# Design review: a minibinder for a Eubacteriales helix-turn-helix protein

A phenylalanine set among the aliphatic side chains of a helix is the landmark of this site, which also takes in a second helix and nearby loops. The target was a DNA-binding helix-turn-helix protein from Eubacteriales, and the starting point was a 76-residue helical minibinder.

Target sequence: MFSVELKKLRTEYGLTQAELARRLGISASAVGMYEQGRREPDSELLARLARMFHVSTDVLLGIREEPQAQQEVNTVIDRFTNILKNQQGLMFNGAPLSEADREKIVNAIRVAAAIAIPEEGENDESKD

Starting binder: SPSEELRRQAENLRQLIEDFAAIIPLLRKRLRRVEDTDPEMAEKIRKAIKENEEILESLIEALRRVEEELREAESQ

In silico complex, binder last:
């Protein structure tokens, strides 16, 4: 549901209702009504929110869940790769970081994220 | 300049440490769920936690070294 997804995304971005309202050019009470499910968004608002939060409109409508752990893994891999390209003298296990060490570290992160992310159809709440 | 490069490196390391550290609690949550029912998965998760904690320690030490170099560069 849009109301649930909007509140979730707003709080994840660290925004108050007033701050979100200011960015959208609407009142804080209007944001409150959207988050209470008392007002339905039009297609223009959905498009603006999708761009603002970097998600699809399907995620905003609660049709598709954004995989949080996979997004975090991709971000970590990108930043780690960037650090490795530009950082000199980085020590790992008491030696200068080699290309093989870089690949091992990236792979360890990928394995950890794959284990941490529930598979499709595995829901923490539905596991007995 | 060397100071600007060190500052950028420190900022990148801080962000990487924060993002990387977010994975470990997810692994511990999964471990608690499977520990009693799936010993093979539990062992994989324990190994992943250990590896990621070691990497996180190395990143924190790297940040400490960069911050020390930055303080020395800026005091000159």
């Amino acid at each position: 549901m849009f109301s649930v997804e909007l509140k979730k995304l707003r709080t994840e971005y660290g925004l108050t209702q007033a701050e979100l309202a200011r960015r959208l050019g609407i009142s804080a009470s209007a944001v409150g009504m959207y988050e209470q499910g008392r007002r339905e968004p039009d297609s223009e608002l959905l498009a603006r929110l999708a761009r603002m939060f970097h998600v699809s409109t399907d995620v905003l409508l609660g049709i598709r869940e954004e995989p949080q752990a996979q997004q975090e893994v991709n971000t970590v891999i990108d930043r780690f790769t960037n650090i490795l390209k530009n950082q000199q003298g980085l020590m790992f296990n008491g030696a200068p970081l080699s290309e093989a060490d870089r690949e091992k570290i990236v792979n360890a992160i990928r394995v950890a994220a794959a284990i941490a992310i529930p598979e499709e159809g595995e829901n923490d709440e539905s596991k007995d | 300049s060397p100071s600007e490069e060190l500052r950028r490196q420190a900022e990148n390391l801080r962000q990487l440490i924060e993002d990387f550290a977010a994975i470990i609690p997810l692994l511990r949550k999964r471990l608690r769920r499977v520990e009693d029912t799936d010993p093979e998965m539990a062992e994989k998760i324990r190994k992943a936690i250990k590896e990621n904690e070691e990497i996180l320690e190395s990143l924190i030490e790297a940040l400490r070294r960069v911050e020390e170099e930055l303080r020395e560069a800026e005091s000159q």

Every structure and every change in binding described here was computed, and none was confirmed by measurement. Each design was made from the running best and compared with it.

## 1. Ser58Glu

Predicted binding of the target after Ser58Glu remained comparable. Neither the start nor this variant, with a glutamate on binder helix 2, could be placed reliably on the target, so there were no contacts to interpret. The start remained the running best.

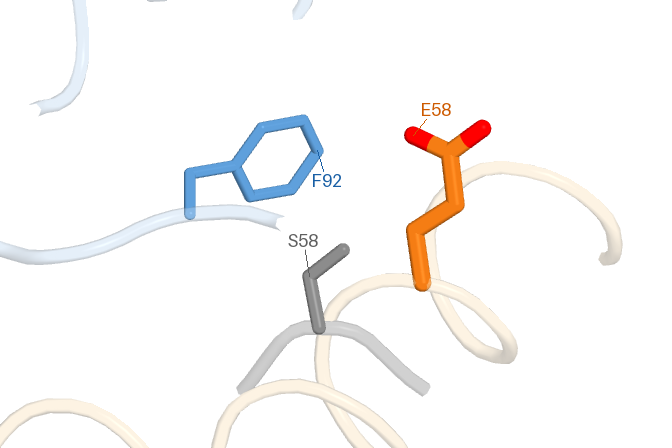
Binder swap Ser58Glu is shown with target Phe92, with the old side chain in gray, the new one in orange and the target in blue. Throughout, dashed lines are the polar contacts of just the one model drawn; the description keeps to bonds found in a majority of the models.

## 2. Ala22Tyr and Ala62Asn

Ala22Tyr with Ala62Asn had the predicted advantage over the running best, and both swaps were carried forward. A defined complex now emerged. On binder helix 1, Tyr22 hydrogen-bonded to target Glu72 and lay against Glu72, Val73 and Val76. On helix 2, Asn62 met target Leu90 and Met91 and hydrogen-bonded to the Met91 backbone.

Tyrosine offers a ring for the valines and a hydroxyl for the carboxylate, while asparagine can pair with exposed loop backbone. Alanine offers none of these, though the contribution of each swap was not separated.

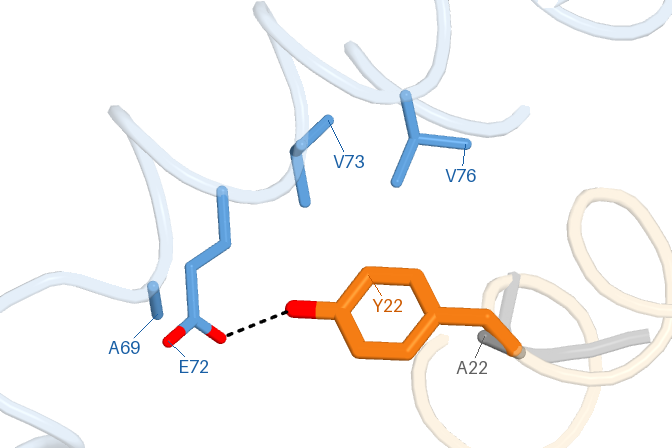
Ala22Tyr is shown with target Ala69, Glu72, Val73 and Val76, with the old binder laid onto the new pose.

## 3. Ile55Glu

Upon Ile55Glu, the complex was predicted to form about as readily, and the swap was not kept. Both side chains reached from helix 2 to target Ile105, glutamate perhaps using its methylene groups. Binder Asn52 gained packing against target Ala108, while binder Ser58 and Asn62 lost theirs against Phe92 and Met91, respectively.

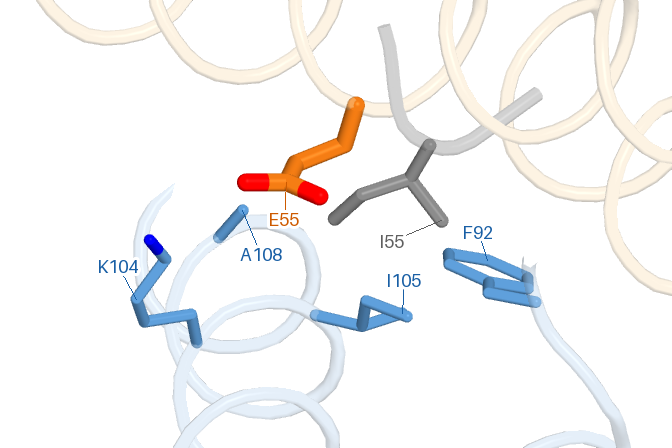
Ile55Glu is shown with target Phe92, Lys104, Ile105 and Ala108.

## 4. Tyr22Leu and Arg30Met

Modelled binding deteriorated after Tyr22Leu and Arg30Met, and both were dropped. In the running best, Arg30 on binder helix 1 hydrogen-bonded to the backbone of target Ile115, rested on Pro118 and formed a salt bridge with Glu122. The variant had no dependable placement. Methionine cannot reproduce those polar links, nor can leucine replace the bond from Tyr22 to target Glu72, so either loss could have mattered.

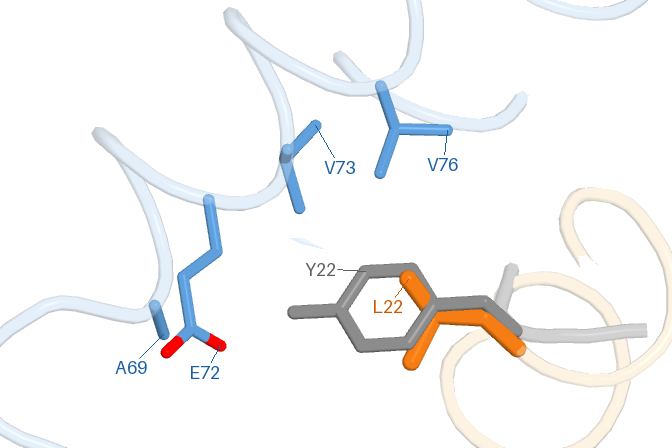
Tyr22Leu is overlaid on the earlier pose beside target Ala69, Glu72, Val73 and Val76.

## 5. Gln9Glu and Arg30His

Against Gln9Glu with Arg30His, the running best kept the predicted advantage. Gln9 on binder helix 1 had only grazed target Gln87 and Gln88, and the variant's position was uncertain. Histidine is shorter than arginine and mostly neutral, so losing the salt bridge to target Glu122 is a plausible cause, although the new charge at position 9 may have contributed.

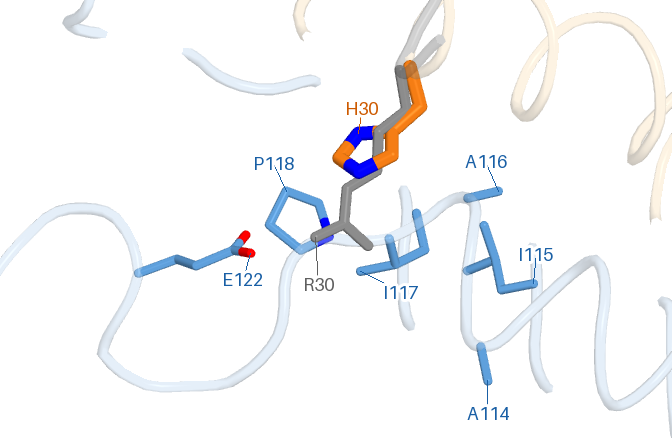
Arg30His is overlaid on the earlier pose beside target Ala114 through Pro118 and Glu122.

## 6. Arg30Tyr and Arg65Trp

Upon Arg30Tyr and Arg65Trp, the complex was predicted to form far less readily, and neither swap was kept. Arg65 on binder helix 2 had hydrogen-bonded to the backbone of target Gly89 and leaned on Met91. No reliable arrangement was found for the variant. Rigid aromatics probably substituted poorly for two flexible donors that had reached target backbone at opposite ends of the site.

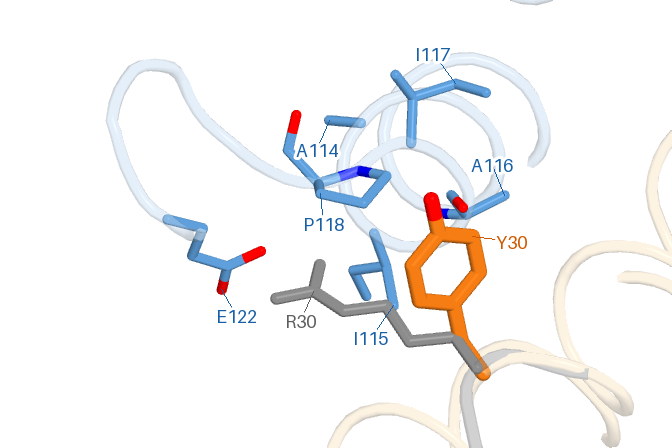
Arg30Tyr is superposed on the earlier pose with target Ala114 through Pro118 and Glu122.

## 7. Arg33His and Asn62Trp

Computed binding after Arg33His and Asn62Trp deteriorated, leaving the running best unchanged. Arg33 on binder helix 1 had merely brushed target Glu12, whereas Asn62 had engaged the target loop at Leu90 and Met91. Tryptophan may have been too bulky to preserve the backbone hydrogen bond there, but the variant gave no trustworthy complex in which to check.

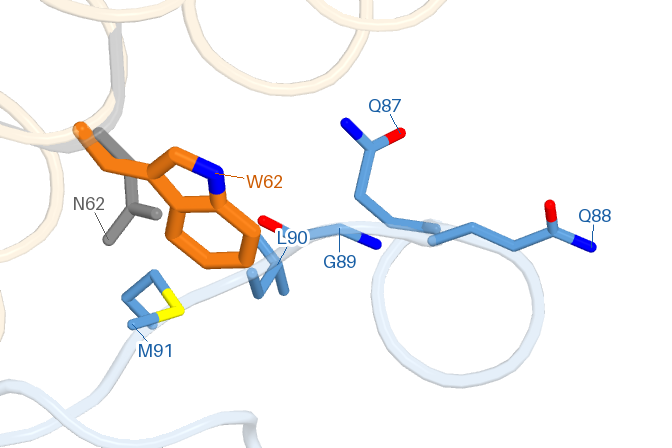
Asn62Trp is overlaid on the earlier pose beside target Gln87 through Met91.

## 8. Arg33Gln and Asn52His

The predicted advantage went to the running best over Arg33Gln with Asn52His, so the pair was discarded. Binder Gln33 made no persistent contact. On helix 2, Asn52 had hydrogen-bonded to the backbone of target Ala108, whereas His52 packed against Ala108 and Ala112.

Binder Arg30 gained packing with target Ile115, but binder Leu16 lost target Leu84, and Tyr22 lost Val73 and Val76. The larger ring may have eased helix 1 away from its hydrophobic partners, though that swap was not tested alone.

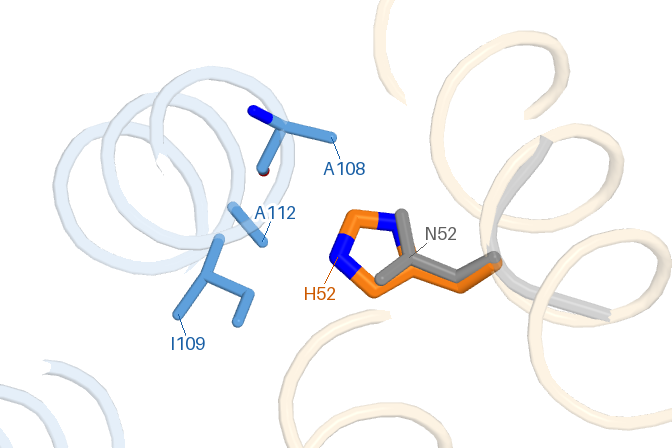
Asn52His is shown with target Ala108, Ile109 and Ala112, with the old binder laid onto the new pose.

## 9. Asn12Glu and Leu26Ile

With Asn12Glu and Leu26Ile, the complex was expected to form less readily, and both were left behind. On binder helix 1, Asn12 had touched target Ile83 and hydrogen-bonded to Gln87, while Leu26 had only skimmed Val73 and Ala116. The variant could not be positioned with confidence. A charge beside Ile83 or a beta-branched residue in the helix could have been unfavorable, and the contacts did not distinguish the two.

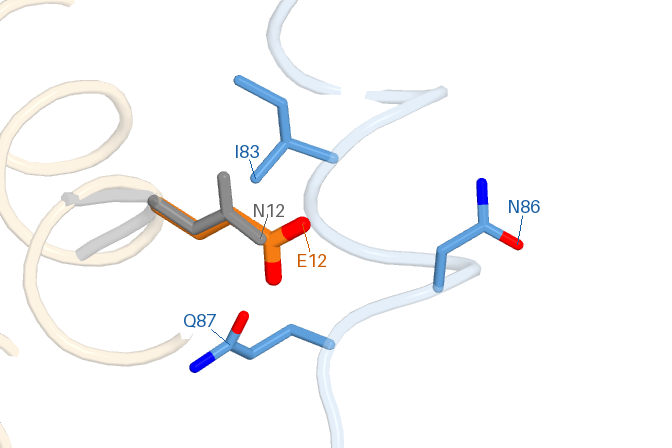
Asn12Glu is overlaid on the earlier pose beside target Ile83, Asn86 and Gln87.

## 10. Ala48Asp and Asn62Phe

Predicted binding deteriorated sharply after Ala48Asp and Asn62Phe, and neither was retained. Ala48 on binder helix 2 had lain just within reach of target Ile115, and the variant had no well-defined placement. Aspartate would bring charge to a nonpolar surface, while a phenylalanine side chain cannot hydrogen-bond to the target's Met91 backbone. Either or both could explain the loss.

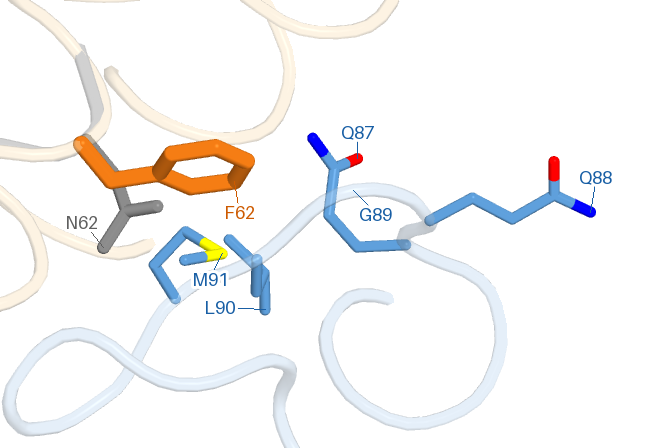
Asn62Phe is superposed on the earlier pose with target Gln87 through Met91.

## 11. Arg33Lys

Arg33Lys against the running best was a predicted tie, so arginine stayed. The marginal contact with target Glu12 disappeared and lysine found no lasting partner, suggesting that binder position 33 contributed little at this stage.

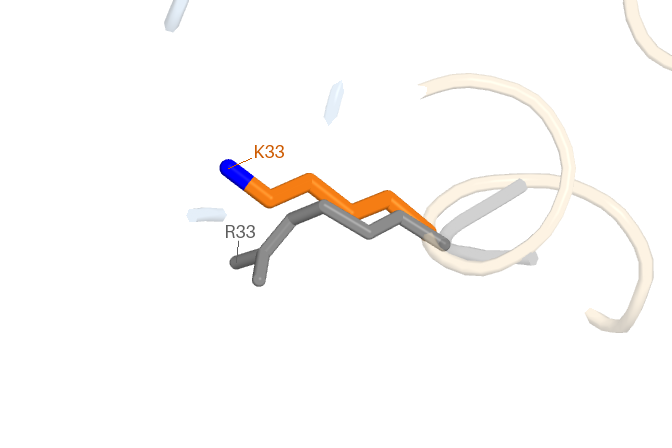
Arg33Lys is shown with the old binder laid onto the new pose and no target residue near enough to draw.

## 12. Tyr22Asn and Arg30Phe

Upon Tyr22Asn and Arg30Phe, the modelled complex formed far less readily, and the swaps were dropped. No credible binding position remained. Asparagine is polar but lacks a ring to cover target Val73 and Val76, and phenylalanine cannot form a salt bridge with Glu122. The design probably weakened two attachment points on helix 1 at once.

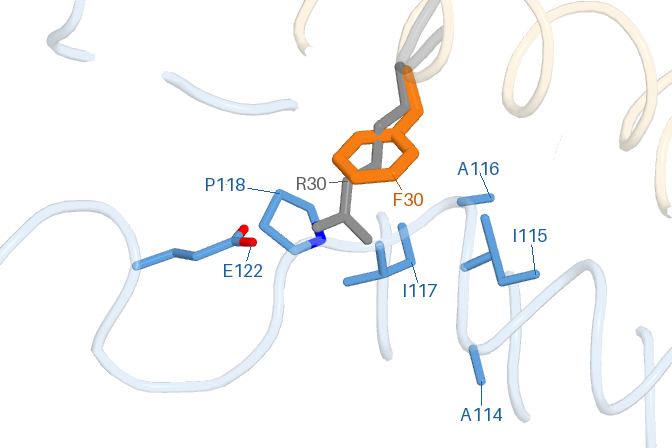
Arg30Phe is overlaid on the earlier pose beside target Ala114 through Pro118 and Glu122.

## 13. Leu27Met and Lys29Val

Computed binding remained comparable after Leu27Met and Lys29Val, which were not kept. On binder helix 1, Leu27 had covered target Ala112, Ile115 and Ala116, and Met27 retained the first two. Position 29 had no consistent partner with either residue. The binder shifted, adding packing from its Leu26, Arg30 and Asn52 to target Ala116, Ile115 and Ala108, respectively. Contact seemed to be redistributed without net benefit.

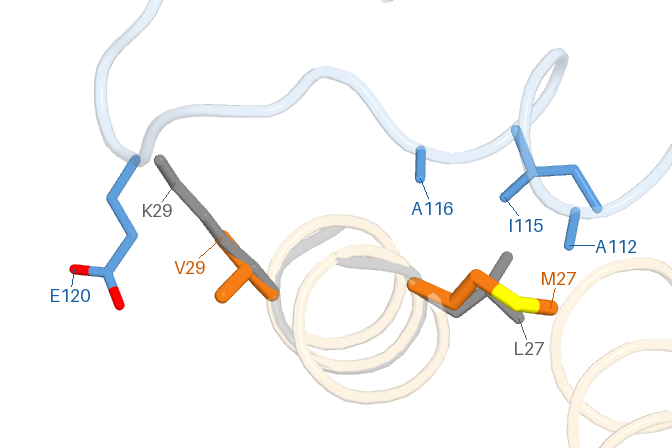
Leu27Met and Lys29Val are shown with target Ala112, Ile115, Ala116 and Glu120, with the old binder laid onto the new pose.

## 14. Asn12Ala and Glu54Tyr

Asn12Ala with Glu54Tyr held a large predicted advantage and became the running best. Binder Ala12 rested against target Gln87, giving up asparagine's hydrogen bond and its contact with Ile83. On helix 2, where Glu54 had made no regular contact, Tyr54 hydrogen-bonded to target Asn93.

Elsewhere, binder Glu5 gained a hydrogen bond to target Gln87, Gln9 met Gly89, and Ser58 bonded to the Asn93 backbone. A smaller residue at 12 may have let this loop settle closer while tyrosine reached its far end, but neither swap was isolated.

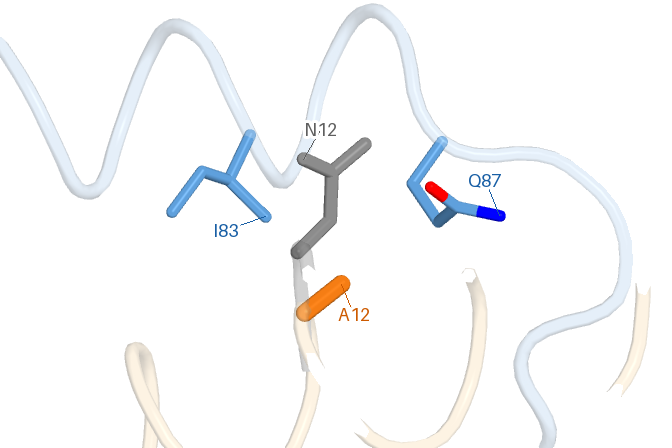
Asn12Ala is shown with target Ile83 and Gln87.

## 15. Phe20Val

Upon Phe20Val, the complex was predicted to form more readily, and the swap was carried forward. Valine on binder helix 1 kept the ring's partners, target Phe80 (the landmark phenylalanine) and Ile109. On helix 2, Met41, Ala48 and Leu59 gained packing against target Ile115, Ala112 and Phe92, respectively, while Asn52 and Ser58 lost their hydrogen bonds to target backbone. The smaller side chain probably allowed a closer hydrophobic fit that outweighed those bonds.

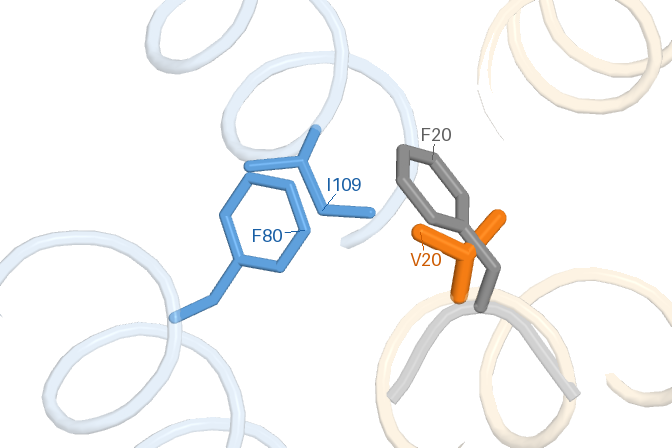
Phe20Val is shown with target Phe80 and Ile109.

## 16. Gln15Ile

Predicted binding after Gln15Ile remained comparable, and glutamine stayed. Both side chains reached from helix 1 to target Arg79 and Ile83, so extra hydrophobicity apparently added little there.

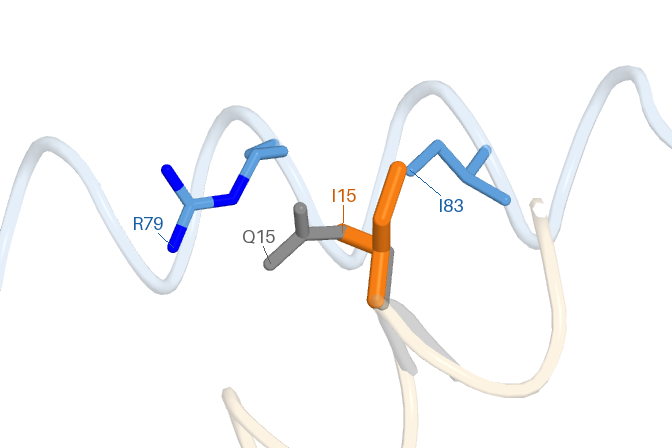
Gln15Ile is shown with target Arg79 and Ile83, with the old binder laid onto the new pose.

## The best design

Design 15 was the best overall, carrying Asn12Ala, Phe20Val, Ala22Tyr, Glu54Tyr and Ala62Asn. It was predicted to bind far better than the start, and its interface was modelled with confidence.

Final binder: SPSEELRRQAEALRQLIEDVAYIIPLLRKRLRRVEDTDPEMAEKIRKAIKENEYILESLIENLRRVEEELREAESQ

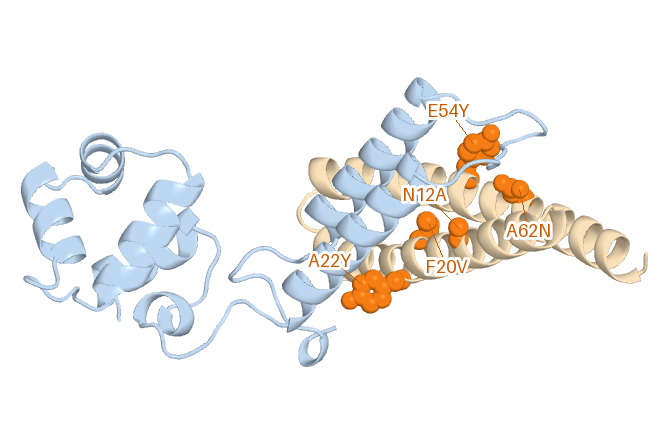
The whole final complex is shown with the target in pale blue, the binder in pale orange and side chains that differ from the start as orange spheres.

## What this target wants

The predictions favored a hydrophobic center with polar attachments around it. Binder Leu16, Val20, Ile23 and Leu27 covered the target helices around Phe80, Ile109 and Ala112, with valine preferred over phenylalanine at position 20. Helix 2 extended this surface, with Met41 and Ile45 on target Ile115 and Leu59 on Phe92. Binder Asp19 formed a salt bridge with target Arg79, although it, like most of these positions, was never varied.

Around that center, the favored binder had tyrosine at 22 for target Glu72 and the neighboring valines, arginine at 30 for the Ile115 backbone and Glu122, and asparagine at 62 for the Met91 backbone. Alanine at 12 and tyrosine at 54 were favored as a pair along the target loop from Gln87 to Asn93. Binder Arg33 reached target Glu122 through Asp124 in the final model, so its earlier tolerance of lysine may no longer hold.

The tested swaps at binder positions 15, 27, 29 and 55 made little predicted difference. The predictions argued against replacing Tyr22 or Arg30, putting large aromatics at 62, introducing acids at 12 or 48, and using histidine at 52. Each of those cautions came from paired swaps, with the most repeated support for keeping Arg30.